Side-chain preferences of a minibinder against a Myxococcaceae FHA domain-containing protein

Target sequence: MSSEDIAKGSMQLTRLTPEDGDVLERYGHLYDDLLHSIHLDFSDRTQRIGWAEVIFLARKEGGDPRGVHVRLRFLDVRAFQFTEGNSSYLVVDDGARITWKEGLVTLDLDPGPNGIDEPIPDRVSKFFITAKACEWAEEPIPE

Starting binder sequence: MSDRPRQTFRVDAIVPLGEGFYSFVSRTLREAWEVLQANPDLPERSLRFSLDFLDETEARLRVSV

Here is the predicted structure of the unmutated complex.
């Protein structure tokens, strides 16, 4: 399986922009939802980091009881960290957010002990991916 | 005494969730990265990493160079 197959899959992804803000708001910042998978591919040694993909299993009140997949694909990954935090290893206990800063987009799964709405100045996230671009899609759960 | 640097790296394992899980994942990824960086004469090599949560107790970790 090539990185090109993973990046292009069978789904059409939508490019996010800073004007889109945090797309995860529509999922309640994934509180109590599940991290399904993380994928990284570093195929260009001169640029160090190629791309990443994160899939969440998100549930909506009144929707499909199995939930949906929320797929985030990061292009030109510049930094990442996967360190133990206060959250469970599977459940997004403190929520997740997408932020934009200086032309970079970050997915942060360690926003702080009081969740999304209480920022802590100078906090260093223990669990994040930062890239130049992000694409996303909501997908039905495969059978 | 010492041999040539390691040229390949492969892990495909079912790893229990729990304390130290992400420390293990991070160390495994770092080790793979070091193998990739130590072998500039193998330009077709890429590092691939997958972490798939199977259930509440285990994940599948696959890393290759």
């Amino acid at each position: 399986m090539s990185s090109e197959d993973i990046a292009k899959g069978s789904m059409q992804l939508t490019r996010l922009t800073p004007e889109d803000g945090d797309v995860l708001e529509r999922y309640g910042h994934l509180y109590d939802d599940l991290l399904h998978s993380i994928h990284l591919d570093f195929s260009d040694r001169t640029q160090r980091i190629g791309w990443a993909e994160v899939i969440f299993l998100a549930r909506k009140e009144g929707g499909d009881p199995r939930g949906v997949h929320v797929r985030l694909r990061f292009l030109d990954v510049r930094a990442f960290q996967f360190t133990e935090g206060n959250s469970s290893y599977l459940v997004v206990d403190d929520g997740a957010r997408i932020t934009w800063k200086e032309g970079l987009v970050t997915l942060d799964l360690d926003p702080g002990p009081n969740g999304i709405d209480e920022p802590i100045p100078d906090r260093v996230s223990k669990f994040f991916i930062t890239a130049k671009a992000c694409e996303w899609a909501e997908e039905p759960i495969p059978e | 005494m010492s041999d040539r640097p390691r040229q390949t790296f492969r892990v495909d394992a079912i790893v229990p969730l729990g304390e130290g899980f992400y420390s293990f994942v991070s160390r495994t990824l770092r080790e793979a990265w070091e193998v990739l960086q130590a072998n500039p004469d193998l330009p077709e090599r890429s590092l691939r990493f997958s972490l798939d949560f199977l259930d509440e107790t285990e994940a599948r970790l696959r890393v290759s160079v």

The target was an FHA domain-containing protein from Myxococcaceae, or possibly one domain of it. Its site comprised the strand from Leu35 to Phe42, the strand residues Phe80, Phe82 and Phe127, and loop residues including Arg45, Glu84, Tyr89 and Leu90. The 65-residue binder paired its second strand with the target's Leu35 to Phe42 strand and laid its first helix against the target's phenylalanines.

All structures, and all gains, losses and neutral effects, were computed rather than measured. Each mutant was built on and compared with the running best, initially the starting design.

Phe53→Val was expected to reduce affinity. In the binder's second strand, Phe53 had rested against target Leu35, His36 and Leu90 and shared a backbone hydrogen bond with His36. The mutant could not be placed reliably on the target, but valine was probably too short to cover this largely nonpolar patch.

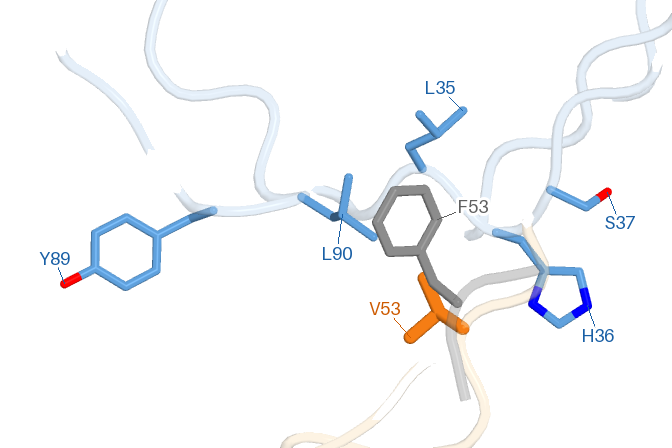
Phe53→Val is shown with the old side chain in gray, the new one in orange, and target residues including Leu35, His36 and Leu90 in blue. Dashes in these pictures mark polar contacts in a single prediction; the text goes by what most predictions agree on, which may be fewer bonds.

Phe53→Pro was far inferior by the score. It too yielded no trustworthy binding geometry. Proline lacks both phenylalanine's reach and a backbone amide hydrogen, so it may have disturbed the pairing with target His36 while also giving up the packing against the leucines.

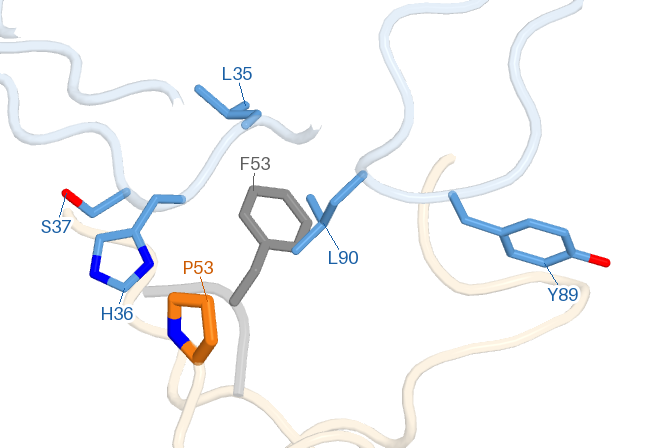
Phe53→Pro is shown beside target Leu35, His36 and Leu90.

A large drop in affinity was expected from Phe49→His. Binder Phe49, on the same strand, had nestled among target Ile38, Leu40 and Phe82, with hydrogen bonds from its backbone to His39 and Leu40. The mutant's placement was uncertain, but a smaller, polar ring would plausibly be a poor match for such hydrophobic neighbours.

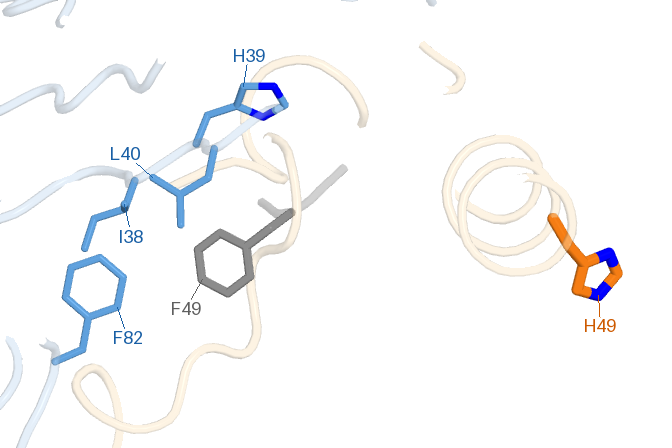
Phe49→His, laid onto the earlier design's pose, is shown with target Ile38, Leu40 and Phe82.

Phe49→Tyr was inferior by the score, and no dependable complex emerged. Tyrosine keeps the ring and adds a hydroxyl, which may have lacked room or a hydrogen-bonding partner among target Ile38, Leu40 and Phe82. Aromatic character alone did not appear to be enough.

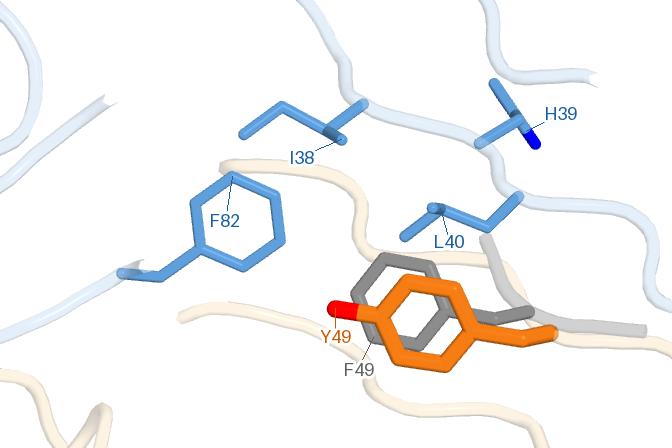
Phe49→Tyr is shown among target Ile38, His39, Leu40 and Phe82.

Phe49→Val was expected to reduce affinity as well. Its contacts could not be assigned with confidence. Valine is nonpolar and suits strands, so the loss suggested that this position also depended on the size and shape of the phenyl ring.

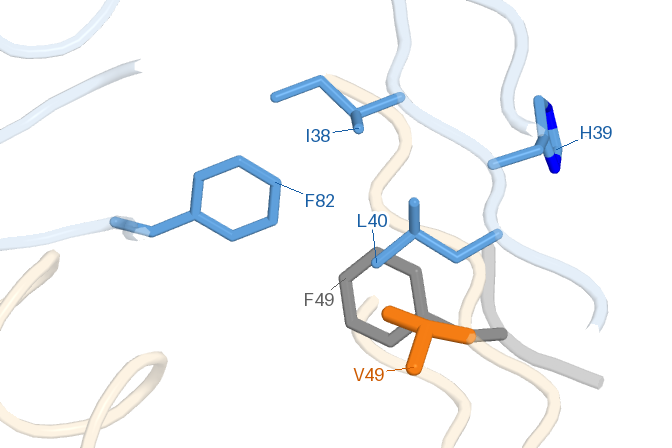
Phe49→Val is shown facing target Ile38, Leu40 and Phe82.

By the score, Arg48→Gly was inferior to the running best. Binder Arg48, in the second strand, had lain against target Asp41 and formed a salt bridge with it. Glycine removes the charge and makes a strand more flexible. Either could have mattered, and the modelled complex was too uncertain to say more.

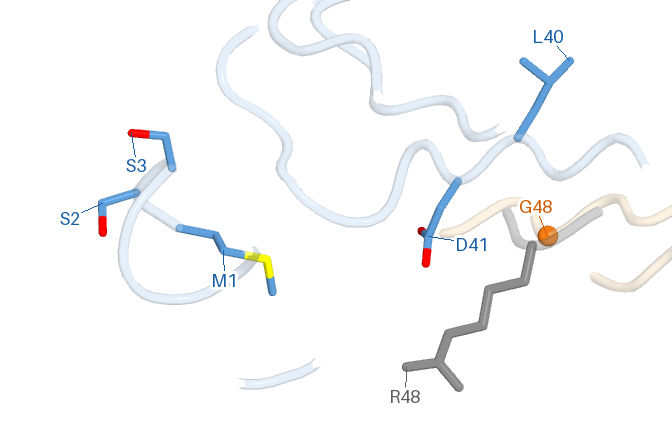
Binder Arg48→Gly is shown near target Leu40 and Asp41.

Phe53→Met left the expected affinity about the same and was not carried forward. Methionine reproduced the packing against target Leu35, His36 and Leu90 and kept the backbone hydrogen bond to His36. Taken with valine and proline, this suggested that the position needed a long nonpolar side chain compatible with a strand, though not necessarily a ring.

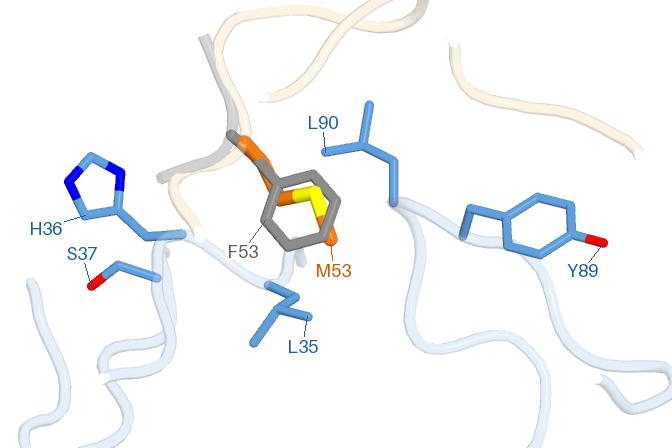
Phe53→Met is shown with target Leu35, His36 and Leu90.

Arg45→Val, in a binder loop, was expected to enhance affinity and became the running best. The binder's arginine had made no consistent contact, and valine only grazed the target's own Arg45. Elsewhere, the backbone hydrogen bond from binder Tyr22 to target Glu84 disappeared. These contacts did not explain the gain, although removing a positive charge near a target arginine may have eased repulsion.

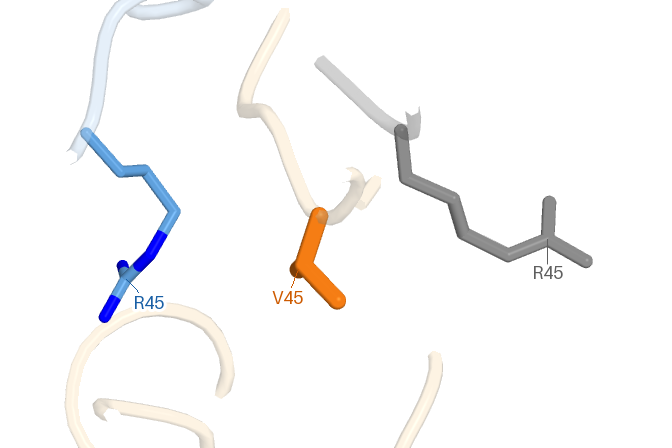
Binder Arg45→Val is shown beside target Arg45.

On this new background, Phe49→Ile was far inferior by the score. Isoleucine kept the backbone pairing and packing with target Leu40 and made a backbone hydrogen bond to His39, but no longer reached Ile38 or Phe82. In the binder's helix, Leu29 lost target Phe80 and Phe82, and Trp33 lost target Phe42. The phenyl ring therefore seemed to help seat both strand and helix, a role that none of these replacements appeared to fill.

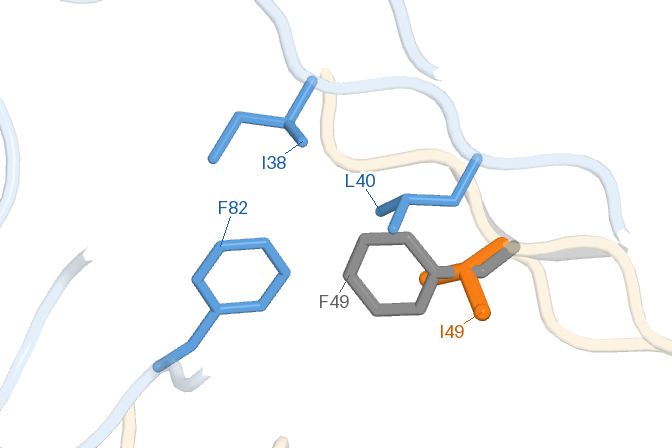
Phe49→Ile is shown with target Ile38, Leu40 and Phe82.

Asn39→Asp was about neutral by the score, and the running best kept asparagine. Both residues, in a binder loop, only brushed target Arg45. The added negative charge formed no salt bridge, perhaps because it lay too far toward the edge of the interface.

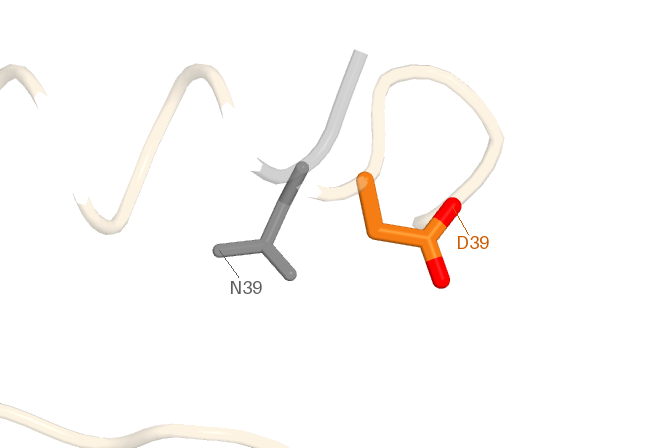
Asn39→Asp is shown with no target residue close enough to be drawn.

Enhanced affinity was expected from Gln37→Glu, which joined Val45 in the running best. In the binder's first helix, glutamine had made only glancing contact with target Arg45, whereas glutamate formed a salt bridge with target Arg48. Since the two side chains are nearly the same size, the new charge pair was the likely source of the gain.

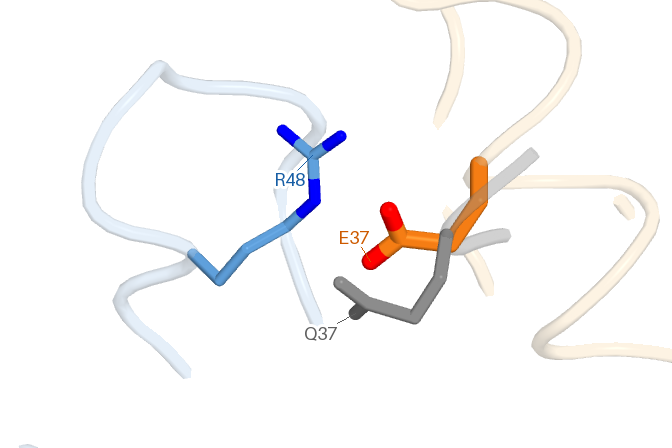
Gln37→Glu is shown with target Arg48.

Gly20→Asn was expected to reduce affinity sharply. The backbone of this binder loop glycine had hydrogen-bonded to target Glu84, while asparagine held no lasting contact. Binder Tyr22 lost target Phe127 and instead packed against Ser87 and bonded to its backbone, and binder Trp33 gained target Phe80. Glycine may have allowed a close approach or a backbone shape that positioned the start of the helix, and the new contacts apparently did not compensate.

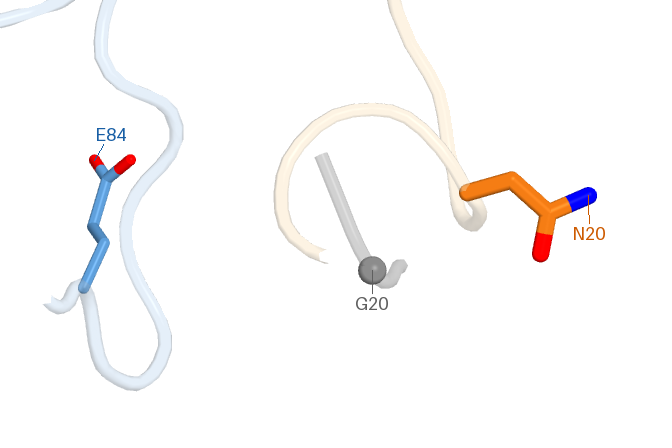
Gly20→Asn is shown next to target Glu84.

With Leu47→Pro, the design was far inferior by the score. Both residues, in the binder's second strand, lay against target Phe42 and shared a backbone hydrogen bond with it, so the contacts did not account for the loss. Proline's constrained backbone may have strained the strand or the binder's own fold.

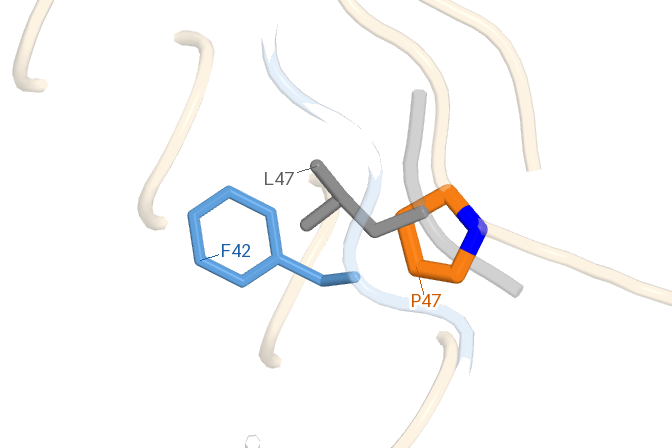
Leu47→Pro is shown beside target Phe42.

Gly18→Arg was superior by the score and was carried forward with Glu37 and Val45. This binder loop glycine had scarcely met target Glu84. Arginine made a backbone hydrogen bond to target Tyr89, and binder Leu17 gained packing against the same tyrosine, while binder Phe53 lost its packing against target His36. No salt bridge appeared, so the benefit may have come from the loop settling against Tyr89 more than from the charge.

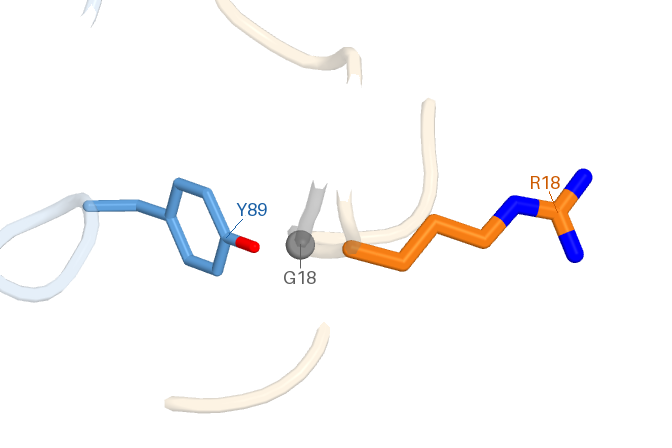
Gly18→Arg is shown with target Tyr89.

No appreciable change in affinity was expected from Ser50→Lys, and it was not kept. Either side chain rested against target His39 from the binder's second strand. Binder Trp33 and Phe53 gained packing with target Phe80 and His36, respectively, while binder Tyr22 lost target Phe82. These shifts may have offset one another.

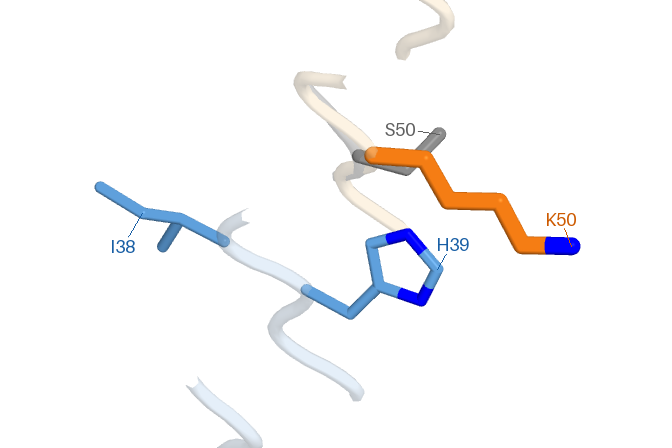
Ser50→Lys is shown near target Ile38 and His39.

Asp52→Glu was roughly level by the score, leaving the running best unchanged. Aspartate, in the binder's second strand, had hydrogen-bonded to target His39. The longer glutamate lay against target Ser37 instead, and binder Ser50 also lost touch with His39. Those histidine contacts thus seemed replaceable.

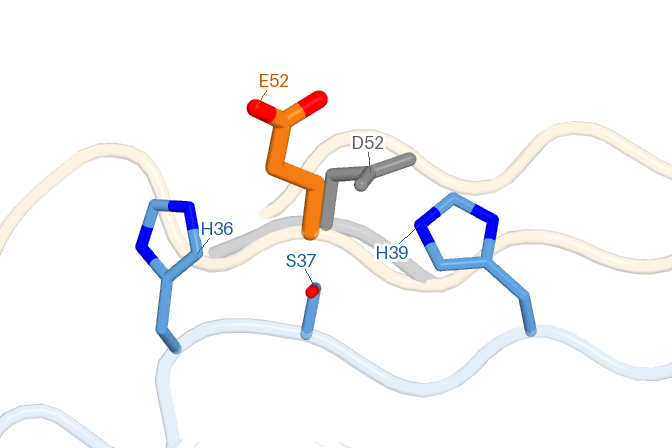
Asp52→Glu is shown with target His36, Ser37 and His39.

The best design overall was Gly18→Arg + Gln37→Glu + Arg45→Val. It was far superior to the start by the score, and its interface was predicted with confidence. The salt bridge from binder Glu37 to target Arg48 was not among the final model's steady contacts, so that explanation remained tentative.

Final binder sequence: MSDRPRQTFRVDAIVPLREGFYSFVSRTLREAWEVLEANPDLPEVSLRFSLDFLDETEARLRVSV

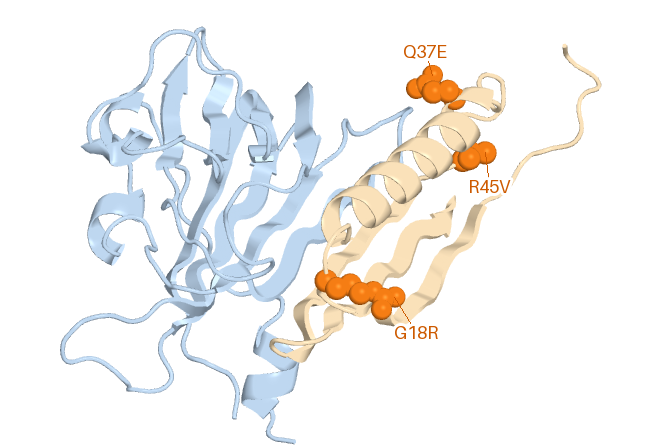
The whole final complex is shown with the target in pale blue, the binder in pale orange, and the side chains that differ from the start as orange spheres.

The predictions favored a binder strand whose positions 47, 49, 51 and 53 paired through the backbone with target Phe42, Leu40, Ile38 and His36, respectively. On that strand they preferred phenylalanine at 49, a long nonpolar side chain such as phenylalanine or methionine at 53, and arginine over glycine at 48, opposite target Asp41. Binder Tyr22, Leu29 and Trp33 covered the target's aromatic surface, and binder Ser26 bonded to the backbone of target Phe82, although none of these was varied. Around this core, the favored binder residues were arginine at 18 beside target Tyr89, glycine at 20, and glutamate at 37 and valine at 45 near the target's arginines. Binder positions 39, 50 and 52 tolerated the polar alternatives tried. The changes to avoid, by these predictions, were proline in the pairing strand, valine at 53, asparagine at 20, and polar or beta-branched replacements for Phe49.